Designing a minibinder against a Flavobacteriaceae thiosulfate sulfurtransferase

The surface that the binder covered on this thiosulfate sulfurtransferase from Flavobacteriaceae consisted of a short strand, two helical segments and their adjoining loops. It mixed nonpolar side chains with amides and charged groups, and the 91-residue minibinder lay against it with one face of a β-sheet. All structures and binding outcomes described here were computed rather than measured.

Target sequence: MKSSSRILVFCSLLLIACQSQQQGTIKKIDKKTIKTDVIGAEVQLIDVRTPEEFQIGHIDKAVNFNIMDSIMFSKQIITLDKNRPVYLYCRRGNRSNKAAGILSDNGFKIVYDYSGGYDDWSIQN

Starting binder sequence: MVKLDDNIEMPLHPPKFIEEEAEKLREEIIRQAKEQGLELKMLEIKLFRRKSDGKPYATLFIVIRRKGRLLLFQVFIFEDGRVEVYSLRRR

Predicted structure:
Amino acid sequence: MKSSSRILVFCSLLLIACQSQQQGTIKKIDKKTIKTDVIGAEVQLIDVRTPEEFQIGHIDKAVNFNIMDSIMFSKQIITLDKNRPVYLYCRRGNRSNKAAGILSDNGFKIVYDYSGGYDDWSIQN
Amino acid sequence: MVKLDDNIEMPLHPPKFIEEEAEKLREEIIRQAKEQGLELKMLEIKLFRRKSDGKPYATLFIVIRRKGRLLLFQVFIFEDGRVEVYSLRRR
């Protein structure tokens, strides 16, 4: 029976799977960072506003994960890559701050919170 | 969490046209996934009414696996027949 080596490998895999997820990093970012690092890039850009707000206007190729629909939001975030950065925004930062906490608690390693939000984005300078 | 006047998921009864169009798209996505050997991981439909003008619309959130990668799509279907598609790719 070749069980000793397979048991050791199996037990090692279970230990890795049982390790607690380390809390990720949340960083607040500004409009300049969105312009330089997000626009036109292949990133996970998530608008956590309502669908109606999103239709009126949104940043670049953002996808809309409405945080106010908590059941759907929970399903949607498990489809993201937790090892890649996620860029979040809402209208003025309150909802995206809550969303950042939820992602951090769910094993996302790096979360960028554009706390100025769409109101800041839409200001013409 | 869902407010009746902002992002109600239902029970408002949308015009039959919107519900029918969303169901047609759902059926087509399922058919295409089967025919192309794609793994459909998620397909969620939500029906809404815009607060600003009362007009109905539908959203679909679709996740498929193709060649080991997840592809995420979000589709909006409007009363006037417009369709908007947003997507994310995972590695």

In the starting model, the target helix bearing Pro51, Glu52, Phe54 and Gln55 met the binder's aromatic residues Phe48, Tyr57, Phe76, Phe78 and Tyr86, while binder residues 50 to 52 gathered around the glutamate. The target strand, Val63 to Phe65, lay against binder Phe61, Gln74 and Leu88. The other helical region of the target, from Asp69 to Thr79, faced binder Met42, Glu44, Lys46, Phe61, Val63 and Leu72. The binder's C-terminal end reached the target loop just beyond it.

Step 1. The replacement T59E was predicted to impair binding severely. Binder Thr59, in strand 4, had no persistent contact with the target, yet with glutamate there the binder could not be placed reliably. No lost contact accounted for this, although a longer, charged side chain may have been hard to accommodate between the binder's interface residues Tyr57 and Phe61. The starting design remained the current lead.

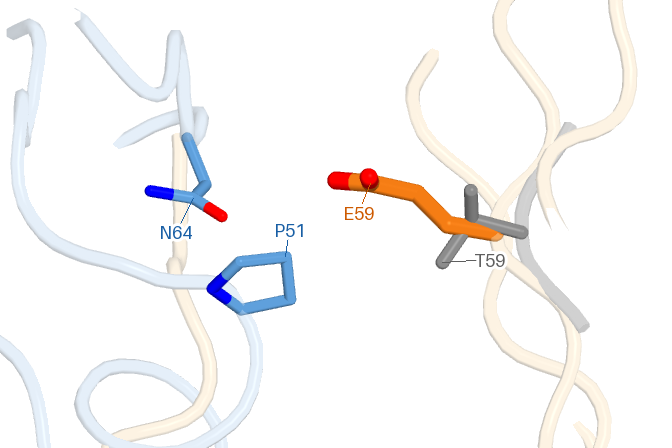
T59E overlaid on the earlier pose, with the old side chain in gray, the new one in orange and target Pro51 and Asn64 in blue. Throughout, dashed lines are the polar contacts of just the one model drawn; the text goes by what most predictions agree on, which may be fewer bonds.

Step 2. With F48H, the design was predicted to bind far worse. Binder Phe48 had rested against target Pro51, a common pairing of an aromatic ring with a proline ring. Histidine is also aromatic but is smaller and more polar, so it may have covered this nonpolar spot less well. The variant gave no dependable binding arrangement and was dropped.

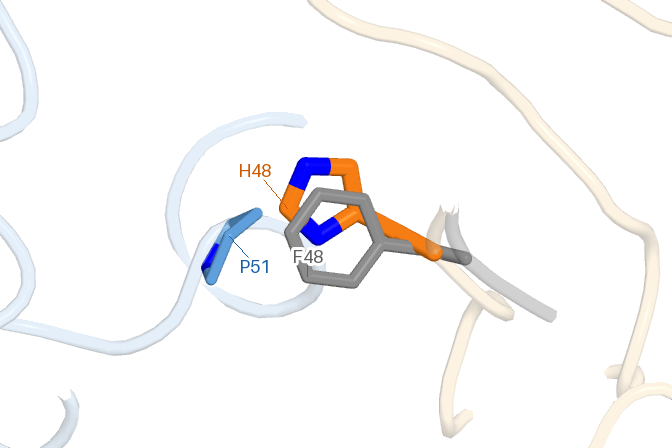
F48H overlaid on the earlier pose, beside target Pro51.

Step 3. R90K was predicted to make binding much worse. Binder Arg90 had lain along target Thr79, Leu80 and Asp81 and donated a hydrogen bond to the backbone of Thr79. Lysine preserved the positive charge, but the binder's placement became uncertain. This suggested that the reach and flat, hydrogen-bonding guanidinium group of arginine mattered beyond its charge, and arginine was retained.

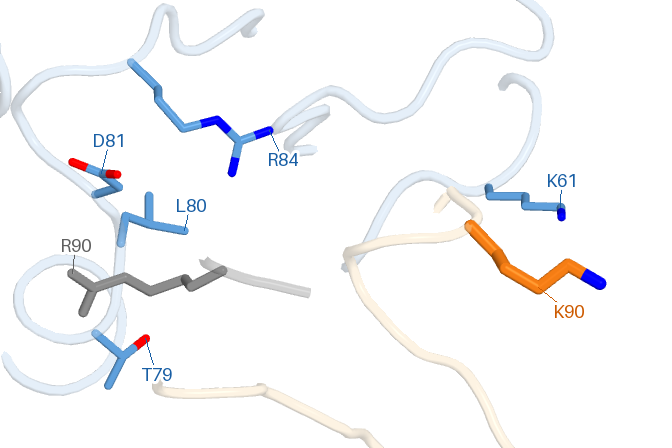
R90K overlaid on the earlier pose, with target Lys61, Thr79, Leu80, Asp81 and Arg84.

Step 4. The F78L variant was predicted to bind worse than the current lead and was set aside. Binder Phe78, in strand 5, had contacted target Gln55, whereas the leucine variant had no trustworthy position on the target. A flat ring offers a glutamine side chain a broader surface than branched leucine does, which may explain the difference.

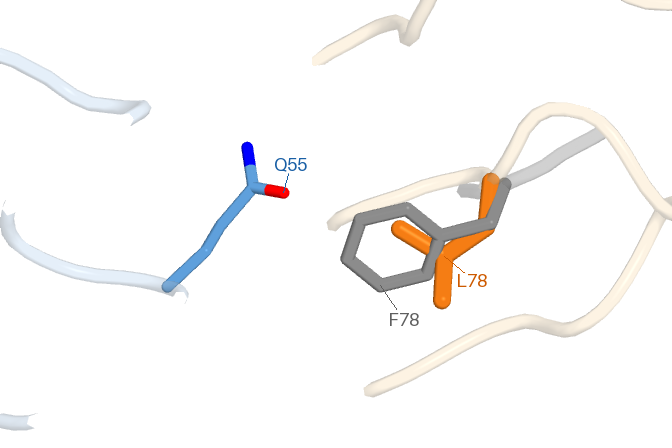
F78L overlaid on the earlier pose, next to target Gln55.

Step 5. L88G was predicted to impair binding. Binder Leu88 had made a hydrophobic contact with target Val63. With glycine, the binder adopted a different pose in which position 88 only grazed target Lys82. Removing the side chain probably uncovered the valine, and glycine's flexibility may also have loosened strand 6. Leucine stayed in the design.

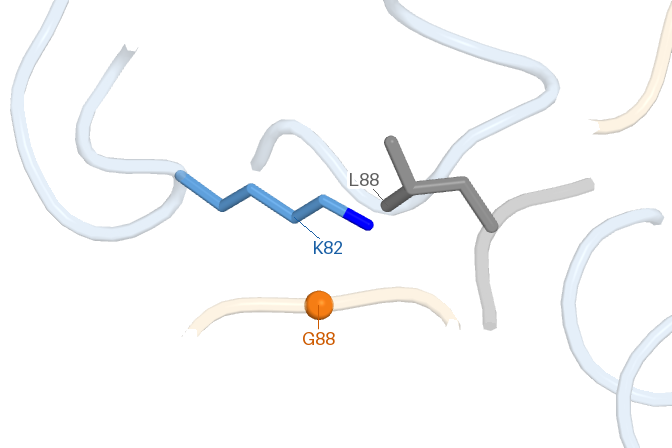
L88G near target Lys82, with the earlier binder superimposed on the variant's pose.

Step 6. L12K was predicted to improve binding, and the variant became the current lead. Neither leucine nor lysine at this binder loop position touched the target consistently. Elsewhere, the hydrogen bond between the backbone of binder Arg89 and target Arg84 disappeared. The contacts therefore did not explain the gain, though they showed that this bond could be lost without an overall penalty.

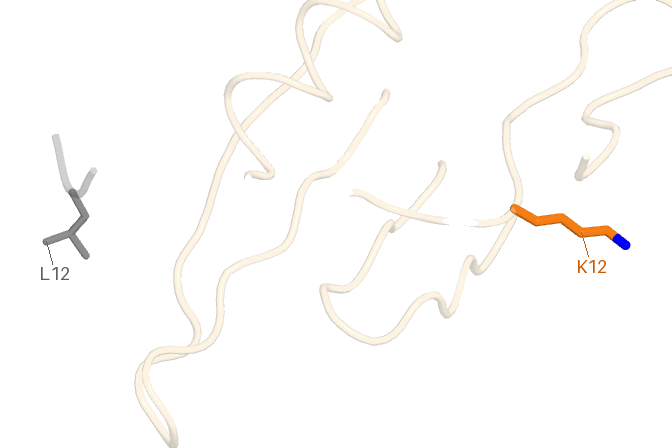
L12K with the earlier binder superimposed on the variant's pose and no target residue close enough to draw.

Step 7. The charge reversal K46E gave a design predicted to bind worse. Binder Lys46 had formed a salt bridge with target Asp69 while leaning on target Met72. Glutamate still reached the methionine but placed a negative charge near the aspartate, making repulsion a likely cause. Binder Phe61 also lost touch with target Met72, and a new contact between binder Lys51 and target Glu52 did not compensate. The replacement was discarded.

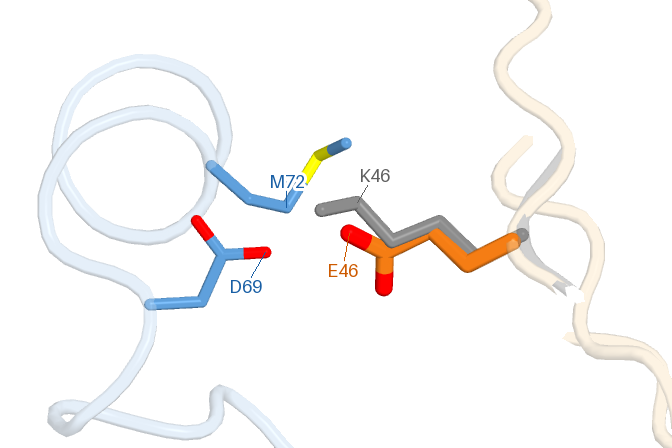
K46E with target Asp69 and Met72.

Step 8. S87D was predicted to impair binding greatly and was not kept. Binder Ser87 had only brushed target Val63, so its contacts did little to explain why the variant lacked a reliable pose. Aspartate is poorly suited to β-strands, and it may have disturbed strand 6 between the binder's interface residues Tyr86 and Leu88.

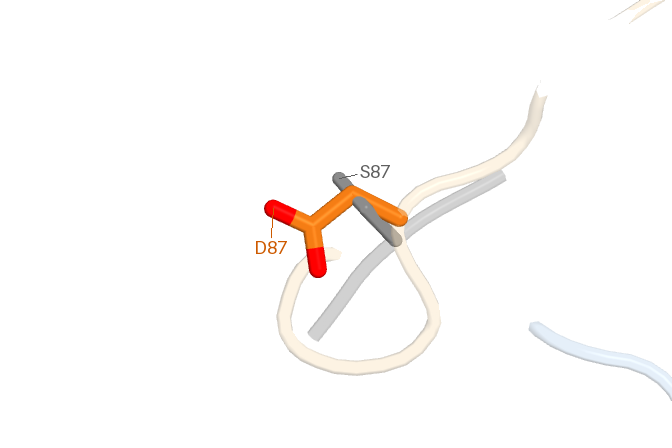
S87D overlaid on the earlier pose, with no target residue within drawing range.

Step 9. With F48L, the binder was predicted to bind far worse. The contact between binder Phe48 and target Pro51 gave way to a complex that could not be modelled with confidence. Leucine retained hydrophobicity, just as histidine had retained a ring in step 2, but neither sufficed. The site appeared to favor the size, flatness and nonpolar character combined in phenylalanine, which remained in place.

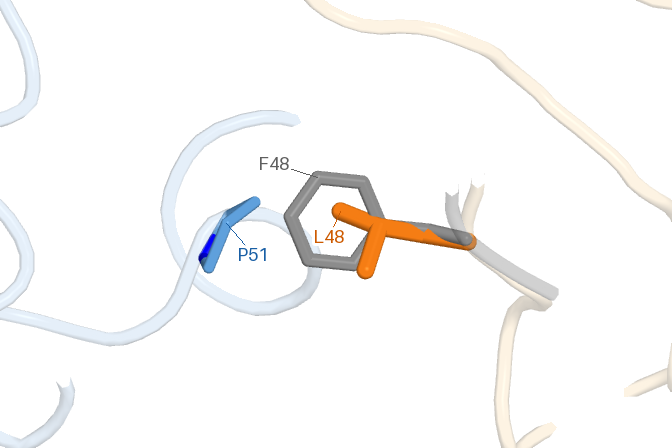
F48L beside target Pro51.

Step 10. L71S+E84T was predicted to bind better, and both replacements joined L12K in the current lead. Neither binder position engaged the target steadily before or after the change. The neighboring binder Leu72, however, recovered the contact with target Thr79 seen in the starting model. A small adjustment of strands 5 and 6 might have been responsible, but the gain could not be assigned to either replacement alone.

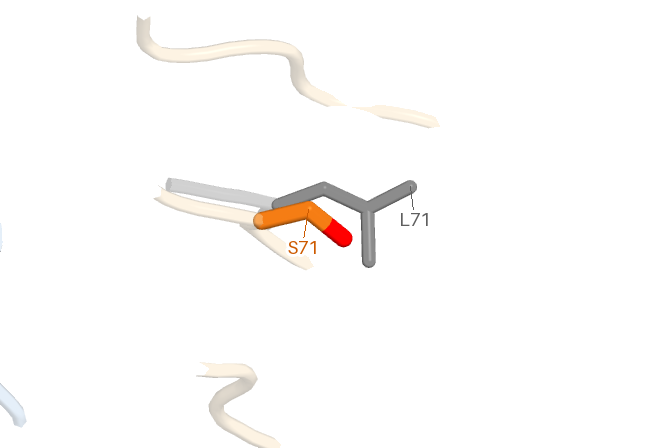
L71S, with no target residue near enough to be shown.

Step 11. E44H+F48Y was predicted to impair binding sharply. The pose shifted, and although binder His44 still touched target Met72, the salt bridge that Glu44 had made with target Lys75 was gone. Binder Tyr48 stayed against target Pro51 but brought an extra hydroxyl group to that nonpolar site. The missing charge pair, the hydroxyl or both could have contributed, and neither replacement was carried forward.

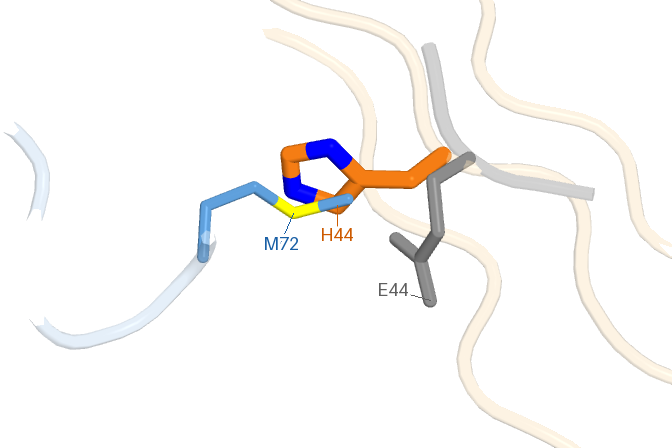
E44H beside target Met72, with the earlier binder superimposed on the variant's pose.

Step 12. T59E, now made in the current lead, was again predicted to bind far worse. Whereas binder Thr59 had no regular partner, Glu59 formed a salt bridge with target Lys35, outside the original site, and the binder sat in a different pose. As in step 1, glutamate seemed to fit the original arrangement poorly. The variant was rejected, showing that a new salt bridge need not signal a better interface.

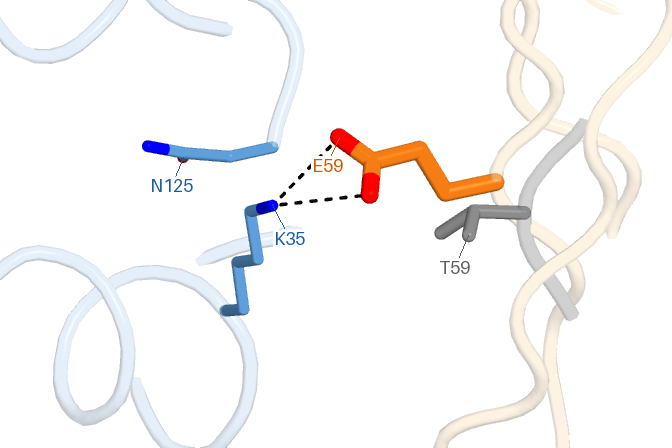
T59E with target Lys35 and Asn125, the earlier binder superimposed on the variant's pose.

Step 13. The pair E44F+Q74T was predicted to make binding much worse and was dropped. Binder Glu44 had contacted target Met72 and paired with target Lys75. Binder Gln74 had lain over target Val63 and Asn64, hydrogen bonding to the latter's backbone. The variant had no dependable placement. Phenylalanine cannot form a salt bridge, and threonine was probably too short to reach the target backbone, but their effects could not be separated.

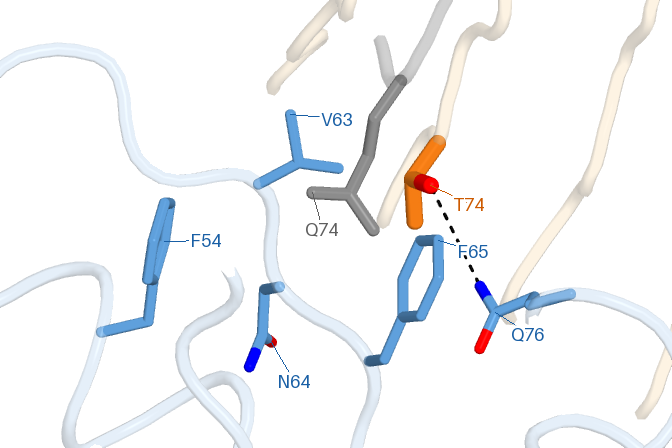
Q74T with target Phe54, Val63, Asn64, Phe65 and Gln76.

Step 14. S52Y was predicted to impair binding. The backbone of binder Ser52 had formed a hydrogen bond with target Glu52, whereas tyrosine made no lasting contact. A side chain can influence even a backbone interaction, and here the bulky ring may have kept the loop from approaching closely. Serine was retained.

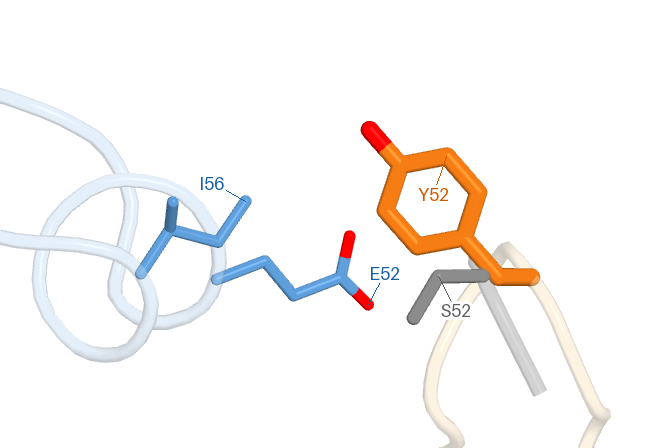
S52Y near target Glu52 and Ile56.

Step 15. The I18T variant was predicted to bind better and took over as the current lead. This binder loop position had no sustained contact with the target as either isoleucine or threonine, so the interface offered no direct explanation. Threonine keeps the branched shape of isoleucine while adding polarity, which might have suited the binder's own fold.

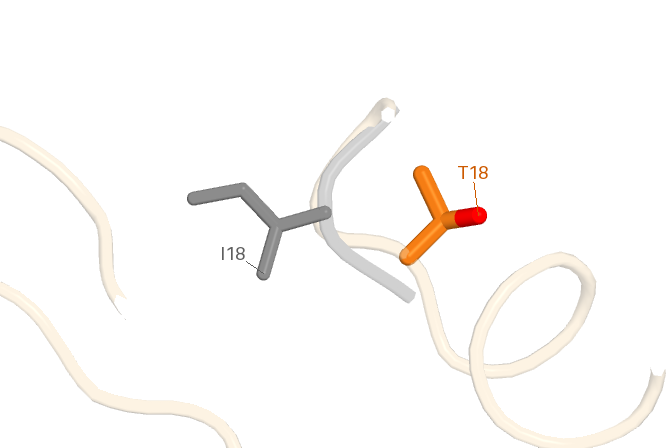
I18T with the earlier binder superimposed on the variant's pose and no target residue in range.

Step 16. L60I left predicted binding about the same, and the current lead was unchanged. Neither side chain at binder position 60 engaged the target. Side chains alternate between the two faces of a strand, so this one probably pointed away from the face carrying binder Phe61, to a place where a similar hydrophobic residue was tolerated.

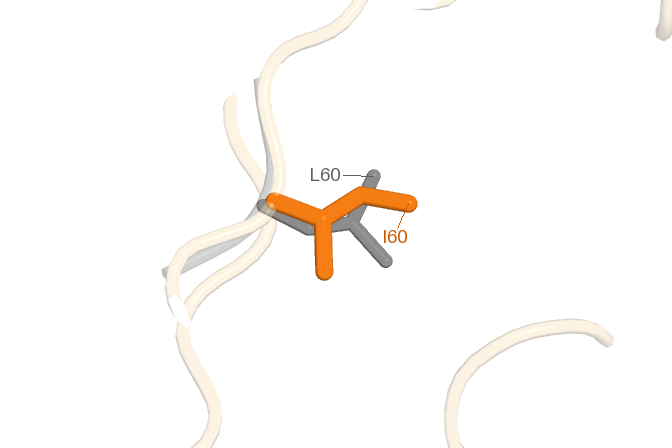
L60I, with no target residue close enough to draw.

Step 17. With M42S+T59H, the design was predicted to bind far worse. Binder Met42 had reached target Met72 and Lys75, and the short serine held neither. Binder His59 acquired a contact with target Pro51 that threonine had lacked, while binder Tyr57 traded target Gln55 for Glu52. Lost nonpolar coverage at position 42 and crowding at position 59 were both plausible causes. Neither replacement was kept.

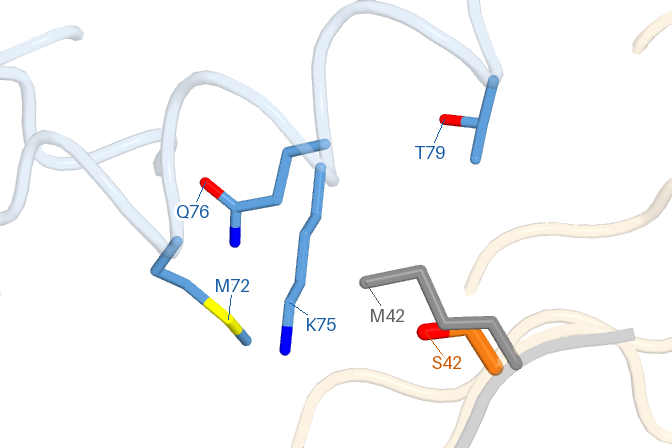
M42S with target Met72, Lys75, Gln76 and Thr79.

Step 18. K46E+F61S was predicted to impair binding severely and was rejected. Binder Glu46 again put like charges together where lysine had paired with target Asp69. Binder Phe61 had nestled among target Phe65, Met72 and Gln76, but serine offered only a hydrogen bond to Gln76. Binder Leu72 and Phe76 gained contacts with target Phe65 and Pro51, respectively, while binder Tyr57 left target Gln55 and binder Arg90 lost its hydrogen bond to target Thr79. K46E alone had been less damaging in an earlier lead, suggesting that removal of the ring added to the cost.

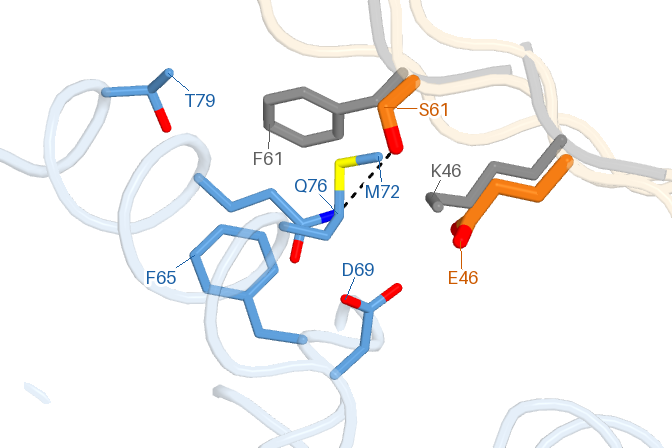
K46E+F61S with target Phe65, Asp69, Met72, Gln76 and Thr79.

Step 19. N7G made no appreciable difference to predicted binding and was not adopted. Binder position 7, in strand 2, had no regular target partner as either asparagine or glycine. Binder Tyr57 lost its contact with target Gln55 here too, which suggested that this loss alone did not account for the large setbacks in steps 17 and 18.

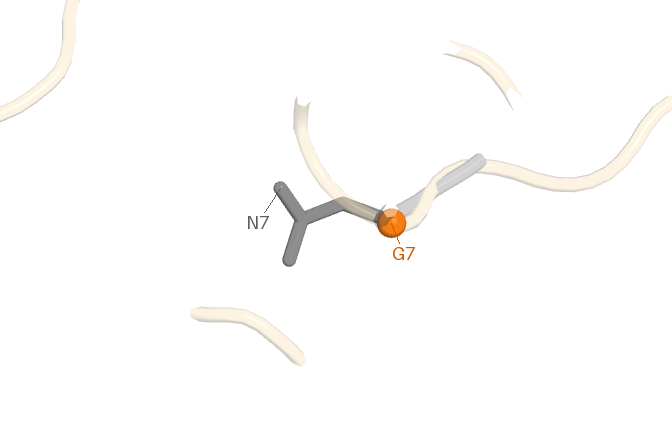
N7G, with no target residue near enough to be shown.

The best design overall carried L12K+I18T+L71S+E84T. It was predicted to bind far better than the starting design, and its interface was modelled with confidence. None of its replacements touched the target steadily, so their benefit was presumably indirect.

Final binder sequence: MVKLDDNIEMPKHPPKFTEEEAEKLREEIIRQAKEQGLELKMLEIKLFRRKSDGKPYATLFIVIRRKGRLSLFQVFIFEDGRVTVYSLRRR

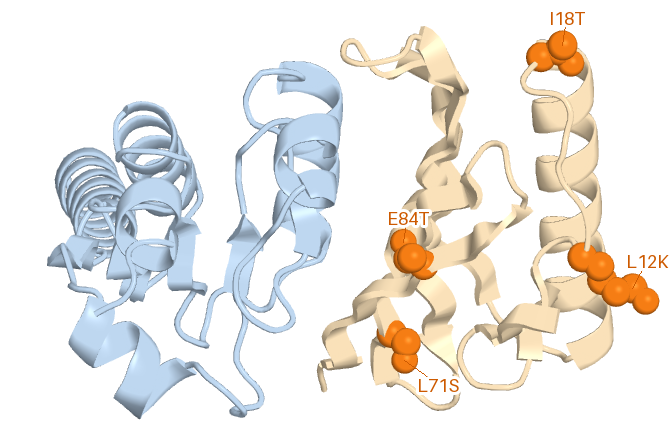
The whole final complex, with the target in pale blue, the binder in pale orange and the side chains that differ from the start as orange spheres.

For this target, the predictions favored a sheet face rich in aromatic and nonpolar side chains. Single replacements supported binder Phe48 against target Pro51, binder Phe78 against target Gln55, and binder Leu88 against target Val63. Paired replacements gave less direct support to binder Phe61 and Met42 around target Met72. The binder's Tyr57, Phe76 and Tyr86 completed the aromatic surface but were never varied.

Among polar groups, the predictions favored a positive residue at binder position 46 opposite target Asp69, arginine at 90 to reach the backbone of target Thr79 and Leu80, and a small residue at 52 beside target Glu52. They were also consistent with keeping binder Glu44 opposite target Lys75 and binder Gln74 against the backbone of target Asn64. They disfavored shrinking the nonpolar interface side chains and placing acidic residues at binder positions 46, 59 or 87. The predicted gains came from preserving the contacting residues while making positions outside the interface, most of them originally hydrophobic, carry different polar side chains.